# A nanobody against the ParE toxin of Algoriphagus

The surface this nanobody covers is made of two helices and a strand near the N-terminus of ParE, the toxin of a type II parDE toxin-antitoxin system. Everything said here about structures and binding is computed, not measured.

Target sequence: MEFVWTYNASEEYIQILEYLEKKWSLRVANKFVQDVDEKLELLLTNYYTFQKVEEKKVQKFLINKHITLFYLVEGKKIVLLHFWNNSQDPNKLSL

Starting nanobody: EVQLVESGGGLVQAGESLRLSCAASGSISSFYAIGWYRQPPGKQREGVAAILRFGSTNYAESVKGRFAISKANAKNTVYLQMNSLRPEDTAVYYCKVYSESGSYWGQGTQVTVSS

Numbering is sequential along each chain, with no antibody scheme applied. Mutations are always in the nanobody, and target residues are marked as the toxin's. Each step is compared with the baseline, the best design so far.

## CDR2 and CDR3 along the first helix

Q: Phe54 in CDR2 only grazes the toxin's Asp37. What does F54M do to predicted affinity?

A: It raises it, and F54M joins the baseline. Met54 rests against the toxin's Trp5, so its flexible side chain may reach a nonpolar partner more easily than the rigid ring does.

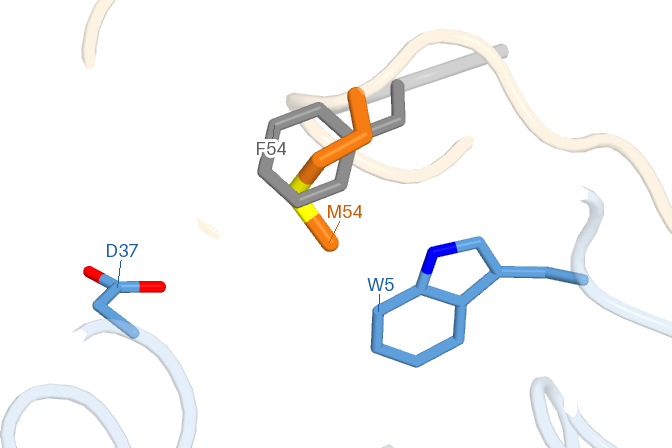
F54M near the toxin's Trp5 and Asp37, with the old side chain gray, the new one orange and target residues blue. In every panel, a dashed line is a polar contact in that particular model; a bond that most other predictions lack is treated as absent in the text.

Q: Leu52 lies against the toxin's Trp5, Ser10, Tyr13 and Ile14, while Tyr59 brushes its Tyr7. True or false: L52I with Y59A is predicted to bind less tightly than the baseline.

A: False; predicted binding is roughly equal, and the baseline stays. Ile52 keeps the same partners, as suits a similar hydrophobic residue. Asn58 replaces Ser56 in hydrogen bonding to the toxin's Ser10, so gains and losses may cancel.

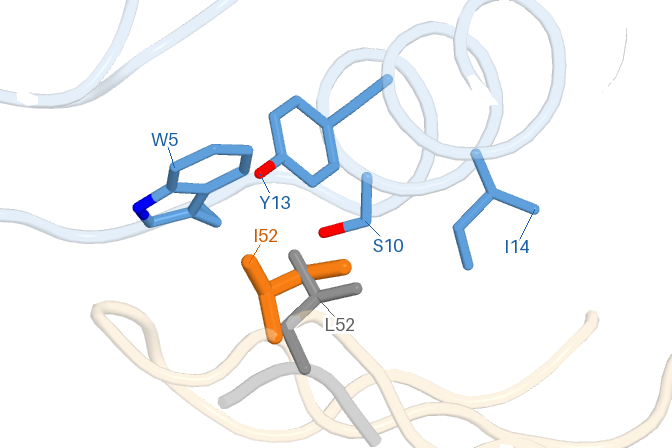
L52I with the toxin's Trp5, Ser10, Tyr13 and Ile14.

Q: Gly102 in CDR3 lightly touches the toxin's Glu21 and Leu26. Should G102N go into affinity maturation?

A: No; it is predicted to undermine binding severely, and no reliable complex emerges. There may be no room for a side chain, or the loop may need a backbone shape that favors glycine.

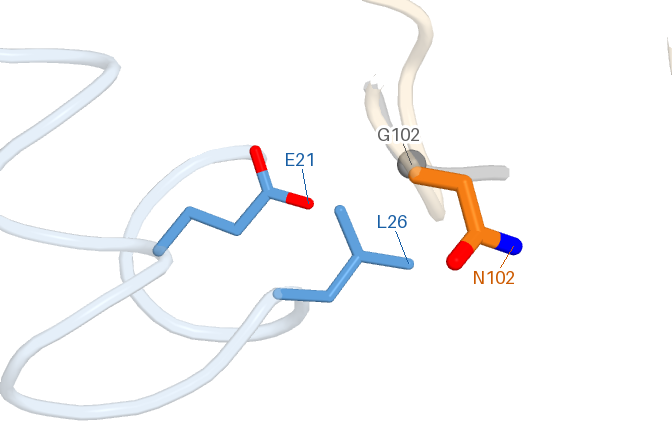
G102N, laid onto the earlier pose, with the toxin's Glu21 and Leu26.

Q: Tyr59 brushes the toxin's Tyr7, and Tyr98 lies against its Ile14 and Glu18, hydrogen bonding to the latter. How does Y59A with Y98S change predicted affinity?

A: It raises it, and both mutations are carried forward. Ser98 makes little contact and Leu52 loses some packing, but the framework engages: Tyr37 hydrogen bonds to the toxin's Glu11, and the Gly47 backbone to its Tyr7. Removing bulk may let the nanobody settle differently, though neither mutation is tested alone.

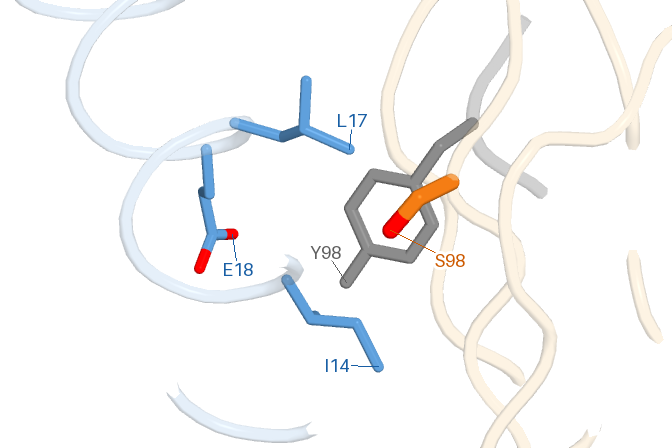
Y98S with the toxin's Ile14, Leu17 and Glu18.

## The second helix, the strand and the CDR3 edge

Q: Arg53 forms a salt bridge with the toxin's Asp37, and the Glu100 backbone hydrogen bonds to its Asn30. True or false: R53L with E100N weakens predicted binding.

A: True, and by a wide margin, with no dependable placement on the toxin. Leucine cannot form the salt bridge, whereas asparagine could keep a backbone bond. R53L is therefore the likelier cause, although the pairing leaves this unproven.

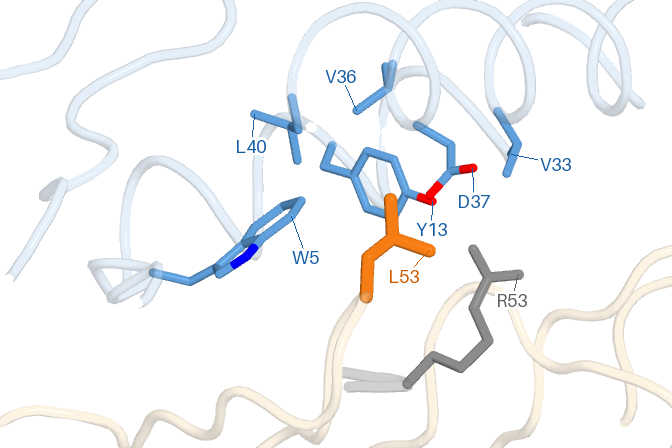
R53L with the toxin's Trp5, Tyr13, Val33 and Asp37.

Q: Ala59 skims the toxin's Tyr7, and Ser103 holds its Glu21 through backbone and side-chain hydrogen bonds. Should A59P with S103H be kept?

A: No; the pair is expected to reduce binding. His103 reaches the toxin's Leu17 and Glu18 and still bonds to Glu21, but the backbone bond is gone. The CDR2 bonds to the toxin's strand also rearrange, perhaps because of proline. Either change could be responsible.

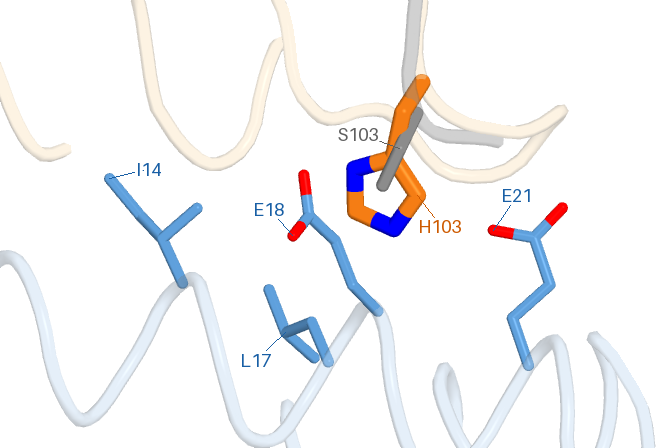
S103H with the toxin's Ile14, Leu17, Glu18 and Glu21.

Q: Ser56 sits against the toxin's Trp5 and hydrogen bonds to its backbone. What does S56N do to predicted affinity?

A: It lowers it. Asn56 keeps the packing but loses the bond, and the framework contacts with the toxin's Glu11 and Tyr7 disappear. The longer amide probably cannot meet the strand as a short hydroxyl does without shifting the nanobody.

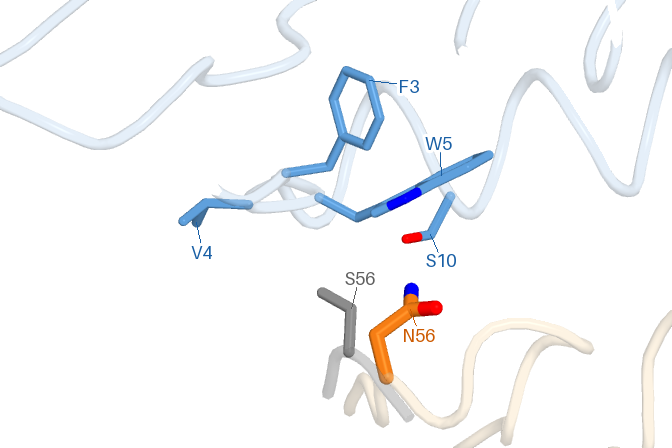
S56N with the toxin's Phe3, Val4, Trp5 and Ser10.

Q: Ser101 grazes the toxin's Leu26, and Ser103 bonds to its Glu21. True or false: S101R with S103I is predicted to bind less tightly.

A: True, far less tightly. Arg101 remains peripheral, while Ile103 leans on the toxin's Glu18 and makes no bond to Glu21. Depriving that carboxylate of a polar partner is a plausible cause.

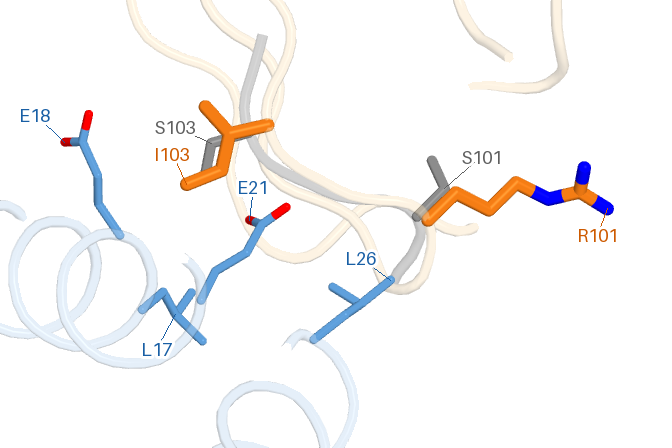
S103I and S101R with the toxin's Leu17, Glu18, Glu21 and Leu26.

Q: Thr57 has marginal contact with the toxin's Trp5, as Gly102 does with its Glu21 and Leu26. Should T57K with G102R advance?

A: No; predicted binding falls sharply, and the complex becomes uncertain. A nearby glutamate might seem to invite arginine, but the result resembles G102N, suggesting that losing glycine matters more. The effect of T57K cannot be separated.

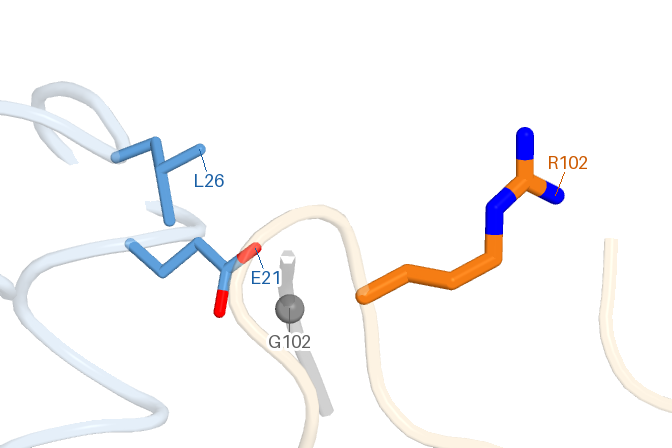
G102R with the toxin's Glu21 and Leu26.

Q: Leu52 now rests on the toxin's Trp5 and Tyr13, and Gly102 lies near its Glu21 and Leu26. How does L52E with G102W affect predicted affinity?

A: It lowers it greatly, leaving no trustworthy pose. Glutamate would put a charge in an aromatic patch that accepts leucine or isoleucine, and tryptophan replaces the sensitive glycine. Either might be enough.

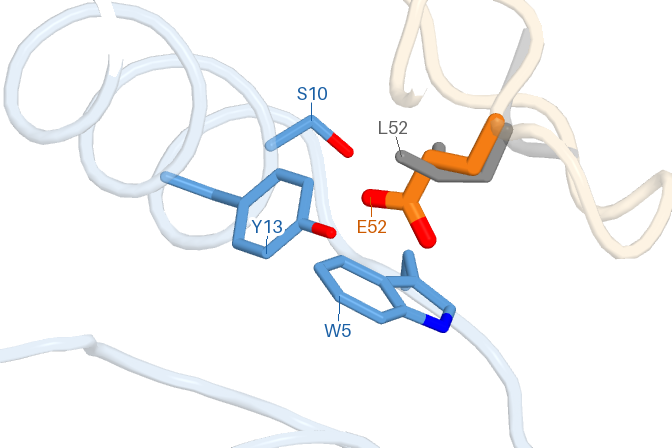
L52E, laid onto the earlier pose, with the toxin's Trp5, Ser10 and Tyr13.

## Contacts along the strand and both helices

Q: Asn58 hydrogen bonds to the toxin's Ser10 and the backbone of its Trp5 and Thr6, and touches its Thr6 and Tyr7. Ser101 grazes the toxin's Leu26. True or false: N58F with S101F weakens predicted binding.

A: True. Phe58 spreads over the toxin's Tyr7, Ser10, Glu11 and Ile14, but its ring cannot make those hydrogen bonds. Tyr37 switches from the toxin's Glu11 to its Glu18, and Gly47 loses its bond. Phe101 adds little contact, so the lost polar network is the likely cost.

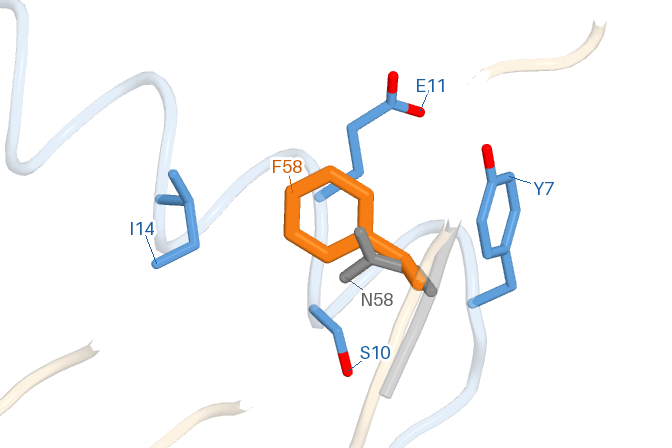
N58F, with the old binder laid onto the new pose, beside the toxin's Tyr7, Ser10, Glu11 and Ile14.

Q: Lys96 lies on the toxin's Ile14 and forms a salt bridge with its Glu18, while the Glu100 backbone bonds to its Asn30. Should K96R with E100R be adopted?

A: No; the pair is predicted to weaken binding. Arg100 keeps the backbone bond, but Arg96 loses both the salt bridge and the packing. Shape seems to matter along with charge at position 96, though E100R may contribute.

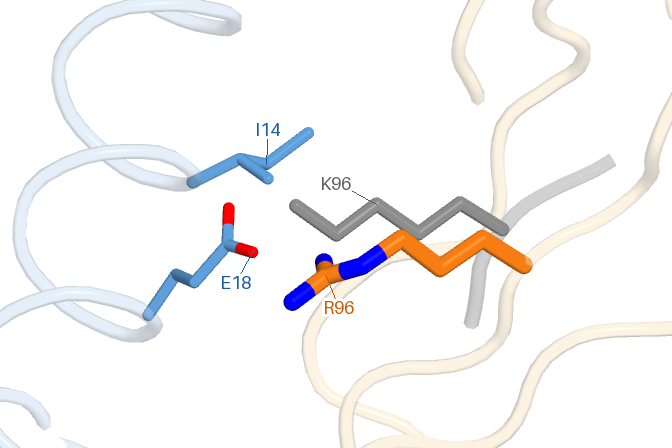
K96R with the toxin's Ile14 and Glu18.

Q: Asn58 links the toxin's strand to its Ser10. What does N58F alone do to predicted affinity?

A: It lowers it greatly. The contacts shift as they do with the N58F and S101F pair, suggesting that ring packing is a poor trade for the amide's bonds. They do not explain why the pair suffers less.

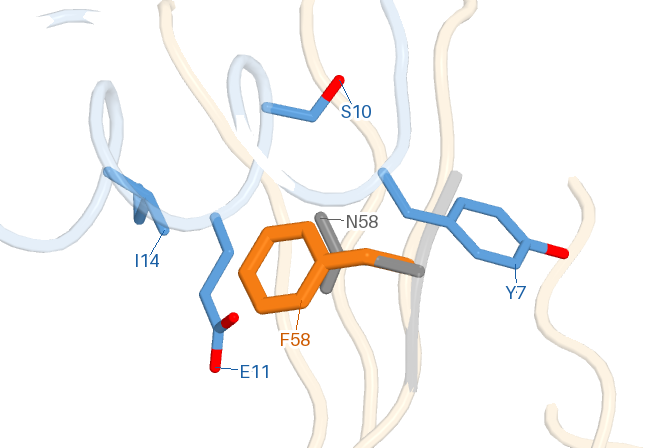
N58F, with the old binder laid onto the new pose, near the toxin's Tyr7, Ser10, Glu11 and Ile14.

Q: Tyr32 in CDR1 lies against the toxin's Leu17 and Val33 and hydrogen bonds to its Asn30. Ala59 skims the toxin's Tyr7. True or false: Y32L with A59V is predicted to bind less tightly.

A: True, much less, and no convincing complex forms. Leucine lacks both the broad ring and the hydroxyl, which suit this partly greasy, partly polar site. A59V may share the blame.

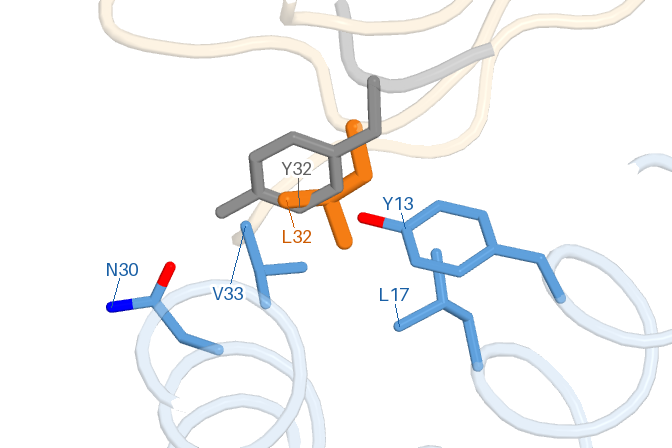
Y32L with the toxin's Tyr13, Leu17, Asn30 and Val33.

Q: Asn58 bonds to the toxin's Trp5, Thr6 and Ser10. Should N58H go forward?

A: No; a large loss of binding is predicted. His58 touches the toxin's Tyr7, Ser10 and Glu11, but makes none of asparagine's bonds, and the framework shifts as with phenylalanine. Polarity alone seems insufficient without the amide's size and geometry.

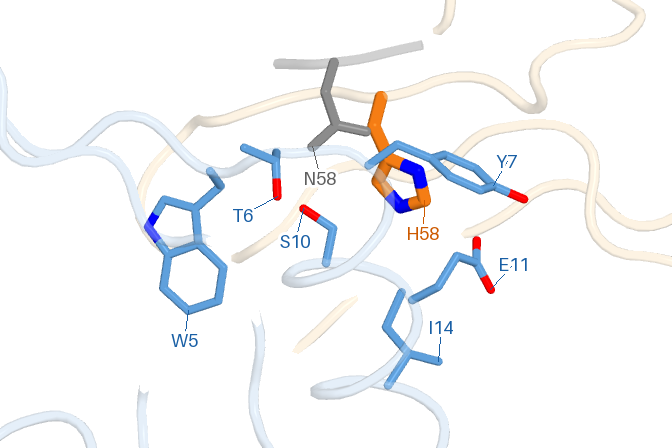
N58H with the toxin's Trp5, Thr6, Tyr7, Ser10, Glu11 and Ile14.

## The CDR3 tip beside the toxin's Leu26

Q: Gly102 still lightly touches the toxin's Glu21 and Leu26. What does G102N do to predicted affinity on this baseline?

A: It again lowers it greatly, with no reliable pose. Y59A and Y98S apparently do nothing to ease the constraint on this turn.

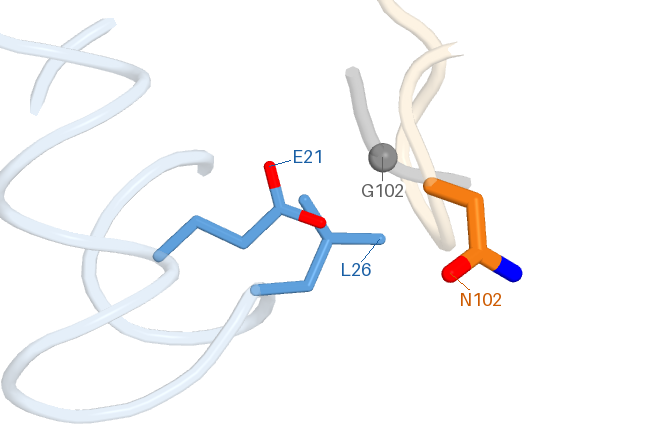
G102N beside the toxin's Glu21 and Leu26.

Q: Ser101 just reaches the toxin's Leu26. True or false: S101R alone weakens predicted binding.

A: False; predicted binding is about equal, and the baseline stays. Arg101 makes the same faint contact and probably faces solvent. This points to S103I as the main liability in their earlier pairing.

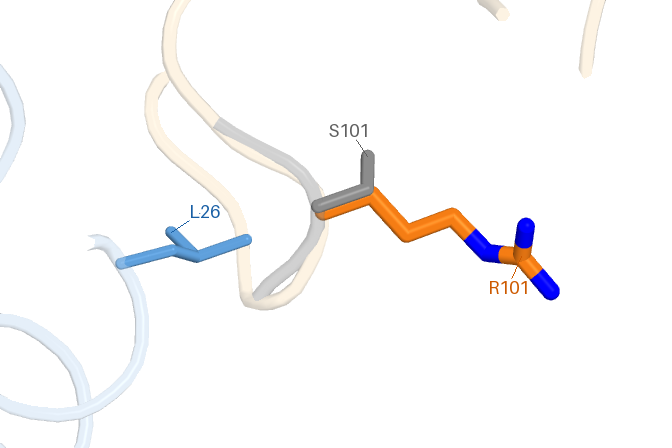
S101R with the toxin's Leu26.

Q: Ile34 in CDR1 has no steady contact with the toxin, and Ser101 grazes the toxin's Leu26. Should I34V with S101R be adopted?

A: Yes; the pair is predicted to boost binding, and both enter the baseline. Neither residue gains a contact, but Ser103 now also rests against the toxin's Glu18. Since S101R alone is neutral, I34V probably helps, by itself or with Arg101, perhaps by adjusting the packing beneath the loops.

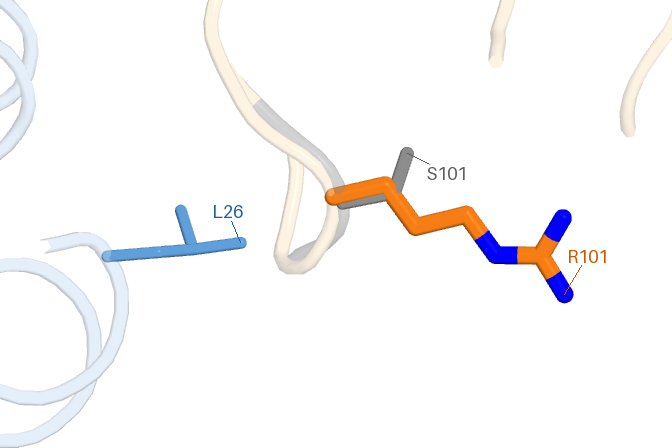
S101R beside the toxin's Leu26.

Q: Gly102, now following Arg101, remains close to the toxin's Glu21 and Leu26. What does G102Y do to predicted affinity?

A: It lowers it sharply, and the nanobody has no dependable placement. As with the other replacements here, crowding or backbone strain is the likely reason.

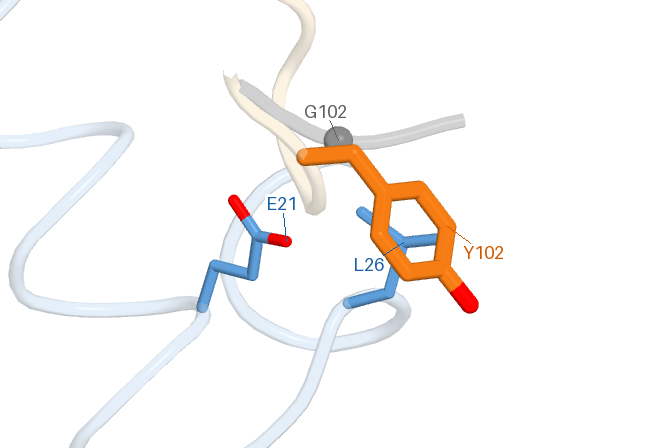
G102Y, laid onto the earlier pose, with the toxin's Glu21 and Leu26.

## What this target wants from a binder

The best design carries I34V, F54M, Y59A, Y98S and S101R. It is predicted to bind far better than the start, with a confidently modelled interface.

Final nanobody: EVQLVESGGGLVQAGESLRLSCAASGSISSFYAVGWYRQPPGKQREGVAAILRMGSTNAAESVKGRFAISKANAKNTVYLQMNSLRPEDTAVYYCKVSSERGSYWGQGTQVTVSS

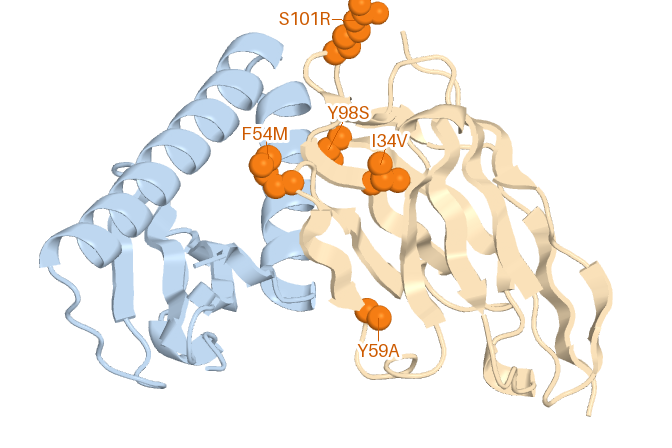
The whole final complex, with the target pale blue, the binder pale orange and side chains that differ from the start as orange spheres.

Along the toxin's strand, the predictions favor small polar side chains that reach its backbone, namely Ser56 and Asn58. Beside them, position 52 suits an aliphatic residue against the toxin's Trp5 and Tyr13. Methionine is preferred to phenylalanine at 54, although its Trp5 contact does not persist in the final model.

On the helices, the favored design sets Tyr32 against the toxin's Leu17, Asn30 and Val33, and Ala33 against its Ile14. The toxin's acidic residues each have a polar partner: Arg53 for Asp37, Lys96 for Glu18, Ser103 for Glu21 and framework Tyr37 for Glu11. Small residues at 59 and 98, introduced together, accompany the added framework contact, and position 101 tolerates arginine.

The predictions argue most clearly against replacing Gly102, putting a ring at 58 or lengthening Ser56. Paired mutations also caution against disturbing the salt bridges, removing Tyr32, charging position 52 or making 103 hydrophobic. On this surface, extra packing is generally not predicted to repay the loss of well-placed hydrogen bonds.